# Swapping side chains on a nanobody against a DUF4440 protein

The target is a DUF4440 domain-containing protein from Bacteroidota, possibly a single domain of it: MSSIILNEQKILDIENQLREAMQKSDVGILDQLLHDDLLFVLSDGEVITKEMDLETHRSGNLVLEEITSSIDSVKQIGENVVVTLSSKIKGKMLEQNFEGNFRYLRVWKMFDGQLKVIAGSCVAI

The starting binder is a 115-residue nanobody: QVQLVESGGGLVQAGGSLRLSCAASGFTGYRIDVAWYRQAPGKEREWVAAIIIYFDIRKYADSVKGRFTISRDNAKNTVYLQMNSLKPEDTAVYYCYVLAGGDYWGQGTQVTVSA

Here is the predicted structure of the unmutated complex.
């Protein structure tokens, strides 16, 4: 069954779907791509849940206007796929423009034929 | 309901330092992004600094860059503004601001910098 997950194009496609949903603040699509028990570690060490991440998009506190990403590595470990990527992000926070470069790590896992993020982190580079 | 309480203002001589705090309570679960604003007598409220916790990004107005530092104590849900090398031009009421399903402003804390 592990060969199903090793399709690199499928990983590229799902990461692009996530990126587009983040850029559009599409909470419906984000809800589908994020596992309910997701934990995510922010750059300052804070841990947030899926609902906290969705609320960031609903609130308008942070708007991600442009996200340019490059996948650094993809590793399948059993039913999990670990992805690292580098992103240049431009957006707005509380009325001010910002931009930065970040490295993400995300763990995807297959659930009933759907890949969902179960864990991740984001650090500034 | 969200409540914001600023503290740490006061009177200080030029060149001195003050540390402002913005303590937030009454919100559910999400850690807040905070902006600091100030309003000098006879002037409009102006933006000073902001922190985005999600990306650990800090931004400052040109007039305070290099002198002010914004930071956060995650355990206390409190954001700080360290103000060094204060100038008479920094005299103002300082407000913290949060957008959390609505606009929330603190009551303000007075900073007075004497020559």
């Amino acid at each position: 069954m592990s060969s199903i997950i090793l399709n690199e194009q499928k990983i590229l496609d799902i990461e692009n779907q996530l990126r587009e949903a983040m850029q559009k603040s599409d909470v419906g699509i984000l809800d589908q791509l994020l596992h309910d028990d997701l934990l995510f570690v922010l750059s300052d060490g804070e841990v947030i849940t899926k609902e906290m991440d969705l609320e960031t998009h609903r609130s308008g506190n942070l708007v991600l206007e442009e996200i340019t990403s490059s996948i650094d590595s993809v590793k399948q470990i059993g039913e999990n796929v670990v992805v690292t990527l580098s992103s240049k992000i431009k957006g707005k926070m509380l009325e001010q423009n910002f931009e930065g470069n970040f490295r993400y790590l995300r763990v995807w896992k297959m659930f009933d034929g759907q890949l969902k993020v179960i864990a991740g982190s984001c650090v500034a580079i | 309901q969200v409540q914001l309480v600023e503290s740490g203002g006061g009177l200080v001589q030029a060149g001195g330092s003050l540390r402002l705090s913005c303590a937030a309570s009454g919100f559910t679960g999400y850690r807040i992004d905070v902006a600091w604003y100030r309003q000098a007598p006879g002037k409009e409220r102006e933006w000073v600094a902001a922190i985005i916790i999600y990306f650990d990004i800090r931004k400052y107005a040109d007039s305070v860059k290099g002198r002010f530092t914004i930071s956060r104590d995650n355990a206390k849900n409190t954001v700080y503004l360290q103000m060094n090398s204060l100038k008479p031009e920094d005299t103002a009421v300082y407000y913290c601001y949060v957008l959390a399903g609505g606009d929330y402003w603190g009551q303000g804390t007075q900073v007075t910098v004497s020559a």

The target's site includes hydrophobic strand residues such as Leu42, Ile48, Leu62, Met93, Phe98 and Phe102, along with helical Met52 and Thr56 and the loop residue Leu94. Asp44, Glu46 and Asp53 add negative charge. Numbering runs sequentially along each chain and follows no antibody scheme.

All structures and outcomes here come from computation, not experiment. Each step is compared with the reference, meaning the best design so far.

## Step 1: R31I

Here is the call for R31I: predicted binding is up. Arg31, in the binder's CDR1 loop, forms a salt bridge with target Glu46, whereas Ile31 makes no lasting contact. The contacts don't explain the gain, but they show that a modelled salt bridge can be dispensable. Ile31 joins the reference.

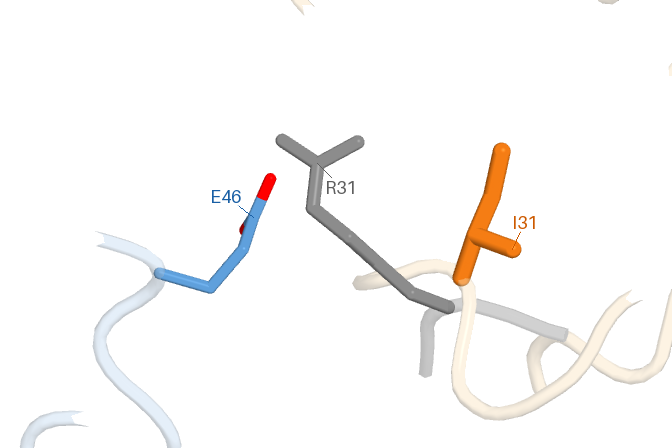
R31I beside target Glu46, with the old side chain in gray, the new one in orange and the target in blue. These views use one predicted model apiece and draw its polar contacts as dashes; the text goes by what most predictions agree on, which may be fewer bonds.

## Step 2: I57Y

Checked in silico, I57Y looks like a downgrade. Ile57 in CDR2 rests against target Phe98, and with tyrosine the binder cannot be placed reliably. The larger ring may not fit, though that is a guess. Ile57 stays.

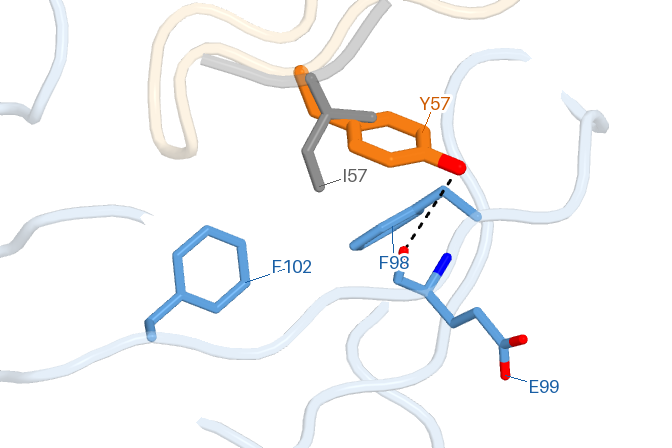
I57Y with target Phe98, Glu99 and Phe102.

## Step 3: D33E

Given D33E, the nanobody will likely bind the target worse. Both acids at this CDR1 position lie against target Met93. Elsewhere, binder Ile32 gains Met93 and binder Leu99 gains Leu94, while binder Tyr54 loses Leu42. The longer side chain may shift how the loops sit, and the swap is dropped.

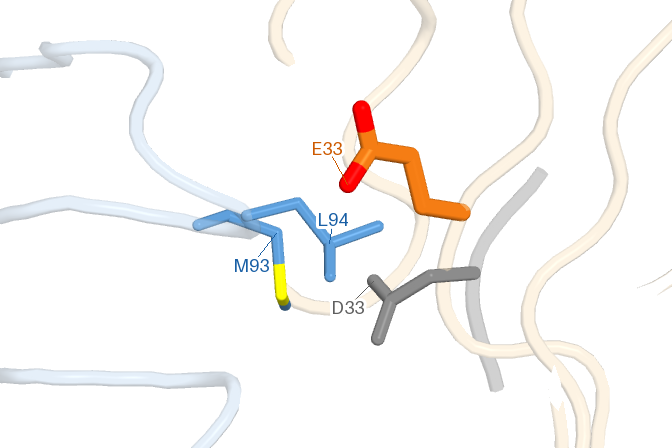
D33E with target Met93 and Leu94.

## Step 4: I32E and D33N

Versus the reference, the variant with I32E and D33N is probably the stronger binder. In CDR1, Ile32 leans on target Met52, while Glu32 only grazes Thr56, Ser59, Asn61 and Met93. Asn33 keeps target Met93 and adds Leu94, greasy neighbors that may prefer an amide to a charge.

Binder Asn74 also gains a hydrogen bond to target Asp44, and binder Tyr54 and Leu99 pick up Leu62 and Leu94, respectively. This step cannot divide the credit, and both swaps are carried forward.

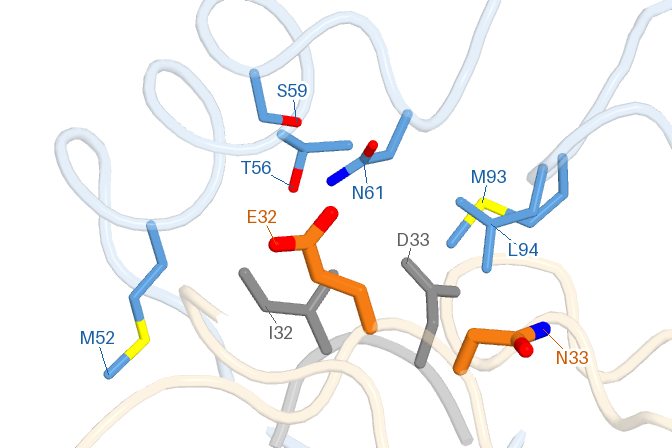
I32E and D33N with target Met52, Thr56, Ser59, Asn61, Met93 and Leu94.

## Step 5: F55W

Computationally, the binder carrying F55W compares unfavorably with the reference. Phe55 in CDR2 nestles among target Leu62, Leu64, Ile89, Phe98 and Phe102. Tryptophan keeps these partners and adds a hydrogen bond to target Tyr104, but binder Tyr54 loses Leu62. The bigger ring may displace its neighbor. Phe55 is retained.

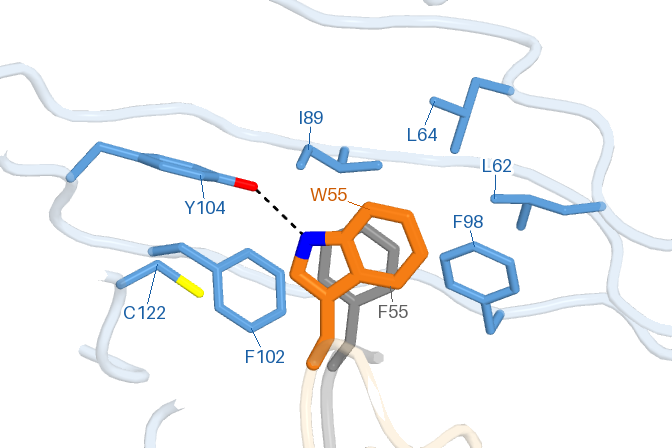
F55W among target Leu62, Leu64, Ile89, Phe98, Phe102 and Tyr104.

## Step 6: Y97K

The call for Y97K is that predicted binding is flat. Tyr97 in CDR3 sits against target Leu94, which lysine hardly reaches. That contact seems to contribute little, and the reference is unchanged.

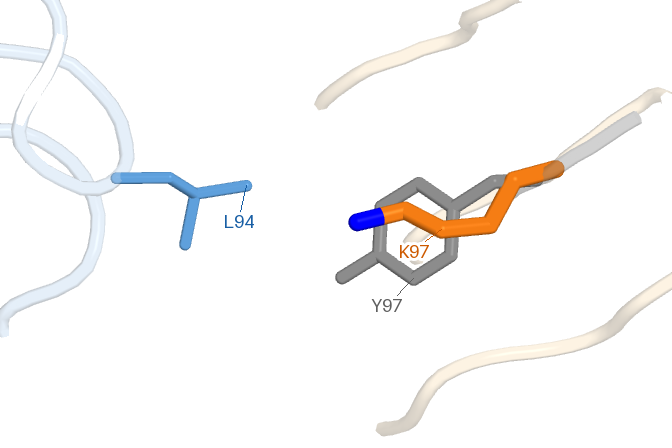
Y97K beside target Leu94.

## Step 7: D56N

In silico, D56N looks like a wash. Asp56 in CDR2 touches target Asp44, putting like charges close together. Asparagine removes that pairing and contacts both Ser43 and Asp44. Perhaps water already screens the repulsion, leaving little to gain. Asp56 stays.

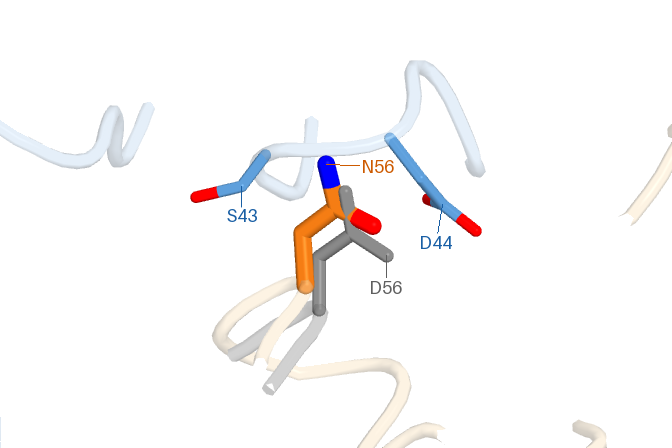
D56N with target Ser43 and Asp44.

## Step 8: Y30R and D56Y

With Y30R and D56Y, the nanobody will likely bind no differently. Tyr30 in CDR1 covers target Leu42, Ile48 and Met52; arginine keeps only Met52 but hydrogen-bonds to Thr56. Tyr56 meets target Asp44 without a competing charge, and binder Glu32 gains a hydrogen bond to Asn61. Gains and losses may cancel, and neither swap is kept.

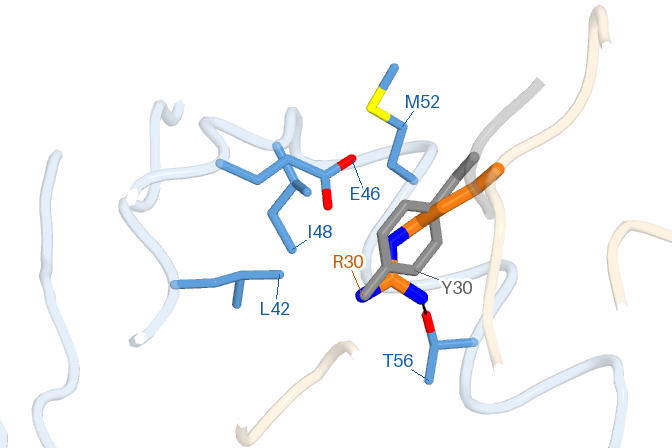
Y30R with target Leu42, Glu46, Ile48, Met52 and Thr56.

## Step 9: E32I and N33V

Next to the reference, the variant with E32I and N33V is probably the weaker binder. Ile32 settles on target Thr56 and Met93, which Glu32 only brushes, and Val33 keeps Met93 and Leu94. However, binder Asn74 loses its hydrogen bond to Asp44. A greasier CDR1 may seat the nanobody differently. Both swaps are discarded.

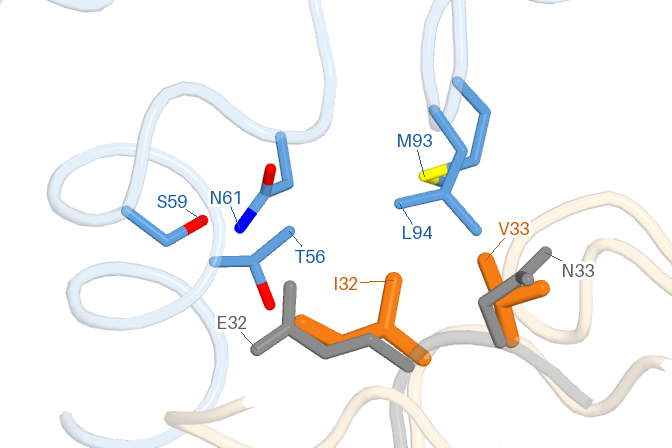
E32I and N33V with target Thr56, Ser59, Asn61, Met93 and Leu94.

## Step 10: E32F and F55L

By computation, the binder carrying E32F and F55L fares far worse than the reference. A bulky ring replaces the lightly engaged Glu32, and a smaller side chain replaces Phe55 in the target's hydrophobic pocket. No trustworthy bound structure emerges, so the new contacts are unknown and neither swap can be blamed alone. The reference stands.

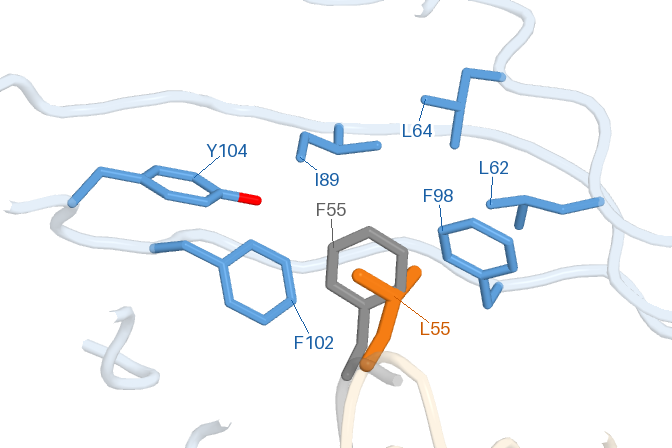
F55L among target Leu62, Leu64, Ile89, Phe98, Phe102 and Tyr104.

## Step 11: E32I

For E32I alone, the call is that predicted binding is sharply down. Isoleucine trades glutamate's glancing contacts for packing against target Thr56, and the bond from binder Asn74 to Asp44 disappears again. Glu32, which stays, thus seems to matter more than its contacts suggest, perhaps because it suits the polar patch around target Ser59 and Asn61. The smaller loss in step 9 hints that Val33 partly cushions this swap.

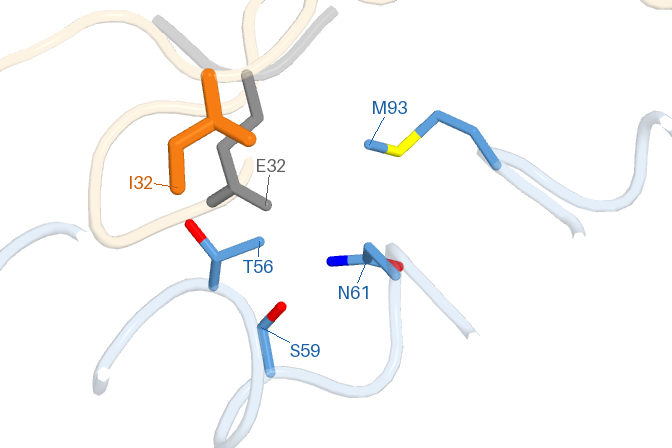
E32I with target Thr56, Ser59, Asn61 and Met93.

## Step 12: Y97F

Checked in silico, Y97F comes out about even. Both rings lie against target Leu94, so the hydroxyl appears unnecessary. Together with Y97K, this suggests a tolerant position. The reference keeps Tyr97.

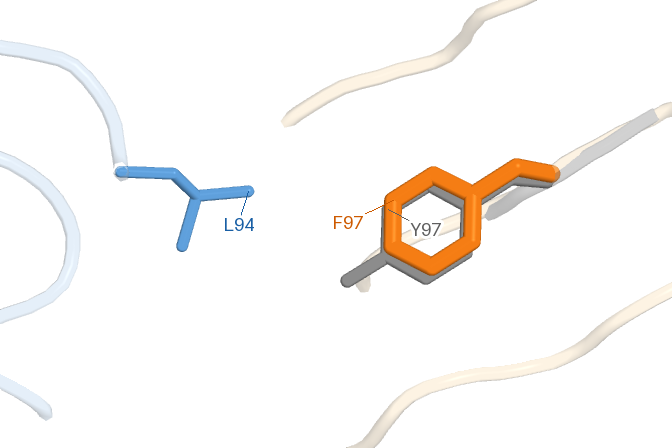
Y97F beside target Leu94.

## Step 13: Y54H

If the binder is given Y54H, it will likely hold the target less well. Tyr54 in CDR2 contacts target Leu42, Ile48 and Leu62 and hydrogen-bonds to Asp53. Histidine keeps the leucines but loses Ile48 and the bond to Asp53, and binder Asn74 loses its bond to Asp44. Tyrosine probably has the reach to serve both greasy and polar partners, and it stays.

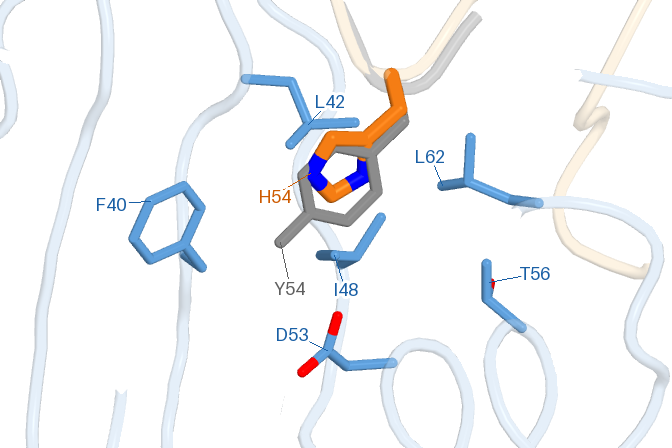
Y54H with target Phe40, Leu42, Ile48, Asp53, Thr56 and Leu62.

## Step 14: F55M and D56Y

Against the reference, the variant with F55M and D56Y is probably a much weaker binder. Met55 remains in the pocket but loses target Leu62. Tyr56 touches target Ser43 and Asp44, and binder Lys59 gains Phe98. Since D56Y is tolerated alongside Y30R, suspicion falls on the missing ring at 55, although neither swap is tested alone. Both are dropped.

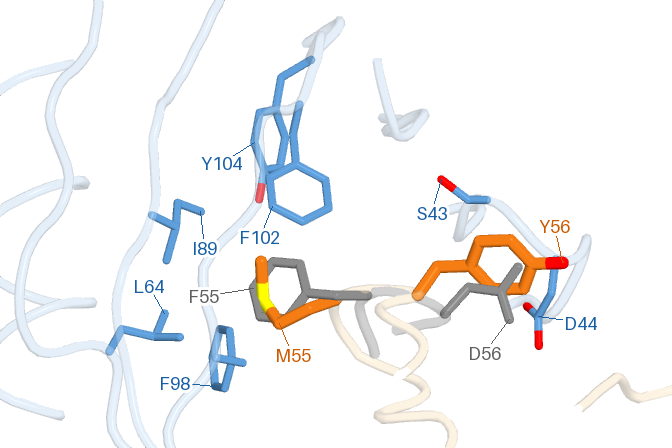
F55M and D56Y with target Ser43, Asp44, Leu64, Ile89, Phe98 and Phe102.

## Step 15: F55K

Computationally, the F55K binder compares very poorly with the reference. Phe55 is surrounded by hydrophobic target residues, while the lysine variant finds no dependable binding arrangement. Burying a charge in that pocket would presumably cost too much. Phe55 remains.

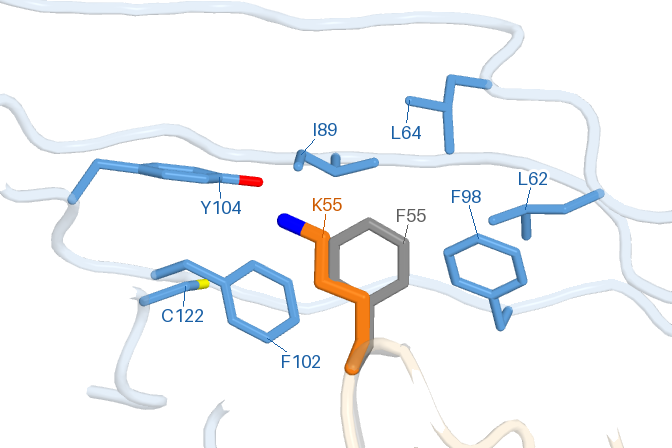
F55K laid onto the earlier design's pose, among target Leu62, Leu64, Ile89, Phe98 and Phe102.

## Step 16: Y30F

Here is the call for Y30F: predicted binding rises. Phe30 keeps tyrosine's contacts with target Leu42, Ile48 and Met52 and adds Glu46 and Thr56. Without a hydroxyl to accommodate, the ring may settle more closely on this largely nonpolar patch. Phe30 enters the reference.

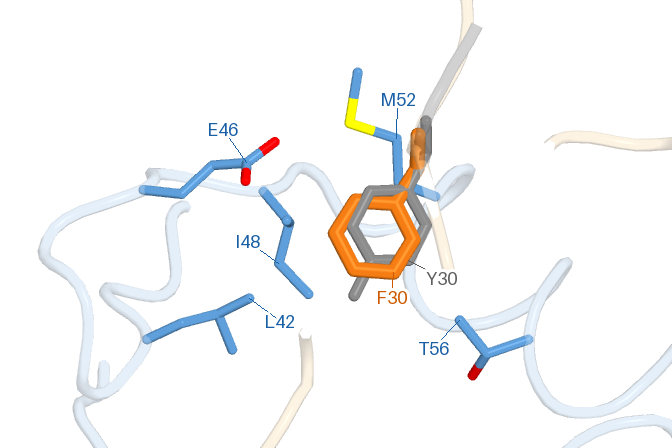
Y30F with target Leu42, Glu46, Ile48, Met52 and Thr56.

## Step 17: N33D and L99D

In silico, N33D with L99D looks like a major downgrade. Asp33 retains target Met93 and Leu94. In CDR3, Leu99 touches target Asn61 and Leu94, whereas Asp99 hydrogen-bonds to Asn61 and lets go of Leu94. Two new acids near hydrophobic residues probably cost more than the bond returns, though their shares are unknown. Neither is kept.

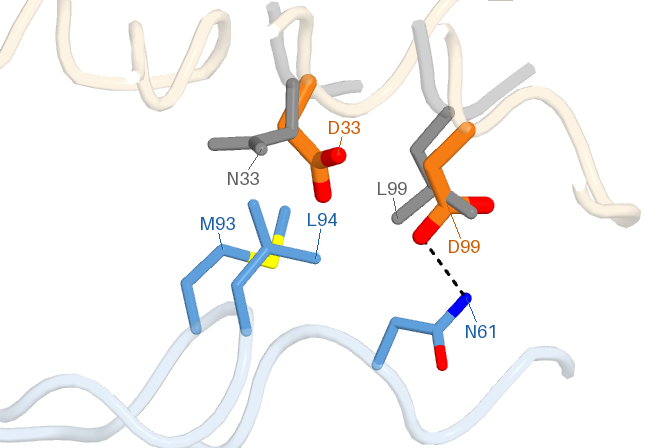
L99D and N33D with target Asn61, Met93 and Leu94.

## Step 18: I53T

Given I53T, the nanobody will likely bind about as well as before. Ile53 in CDR2 only skims target Leu42, Asp44 and Glu46, and threonine skims the first two, while binder Asp56 comes close to the like-charged Asp44. There seems to be little packing to lose here. Ile53 stays.

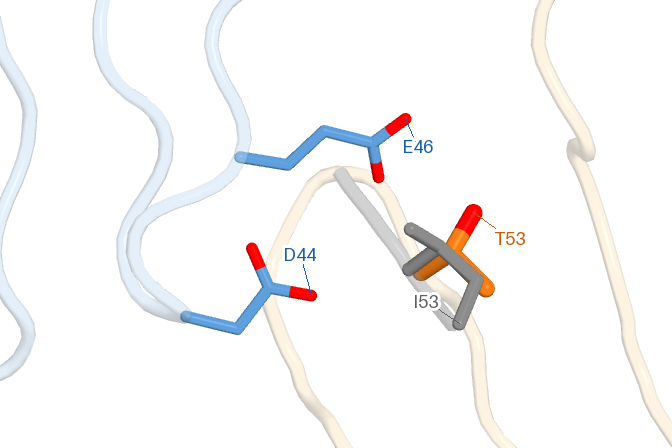
I53T with target Asp44 and Glu46.

## The best design: Y30F, R31I, I32E and D33N

The best design overall has this sequence: QVQLVESGGGLVQAGGSLRLSCAASGFTGFIENVAWYRQAPGKEREWVAAIIIYFDIRKYADSVKGRFTISRDNAKNTVYLQMNSLKPEDTAVYYCYVLAGGDYWGQGTQVTVSA

It is predicted to bind far better than the start, with moderate confidence in the modelled interface. All four retained swaps lie in CDR1.

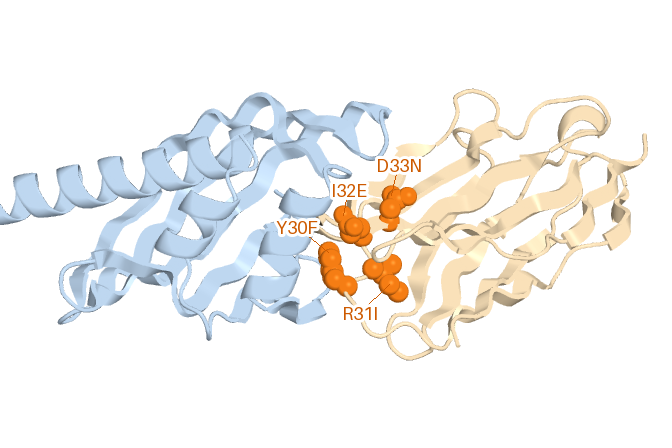
The final complex, with the target in pale blue, the binder in pale orange and the changed side chains as orange spheres.

## What this target wants

The predictions favor an interface built around two CDR2 rings. Binder Phe55 fills the pocket formed by target Leu62, Leu64, Ile89, Phe98 and Phe102, and every variant that replaces it fares worse, whether with a larger, nonaromatic or charged residue. Binder Tyr54 combines hydrophobic packing with a hydrogen bond to target Asp53, which histidine fails to match. At nearby position 57, isoleucine is preferred to tyrosine.

In CDR1, the predictions favor phenylalanine at 30, isoleucine over arginine at 31, and glutamate at 32, which hydrogen-bonds to target Ser59 in the final model. Neutral Asn33 and hydrophobic Leu99 face target Leu94, though neither one's contribution is isolated. In the same model, framework Arg72 forms salt bridges with target Asp44 and Glu46, and Asn74 hydrogen-bonds to Asp44, a bond whose loss accompanies several predicted declines.

The changes to avoid are those that disturb the rings at 54 and 55, put a hydrophobic residue at 32, or place acids at 33 and 99 together. Binder positions 53, 56 and 97 look forgiving, since the single swaps tried there leave predicted binding about where it was.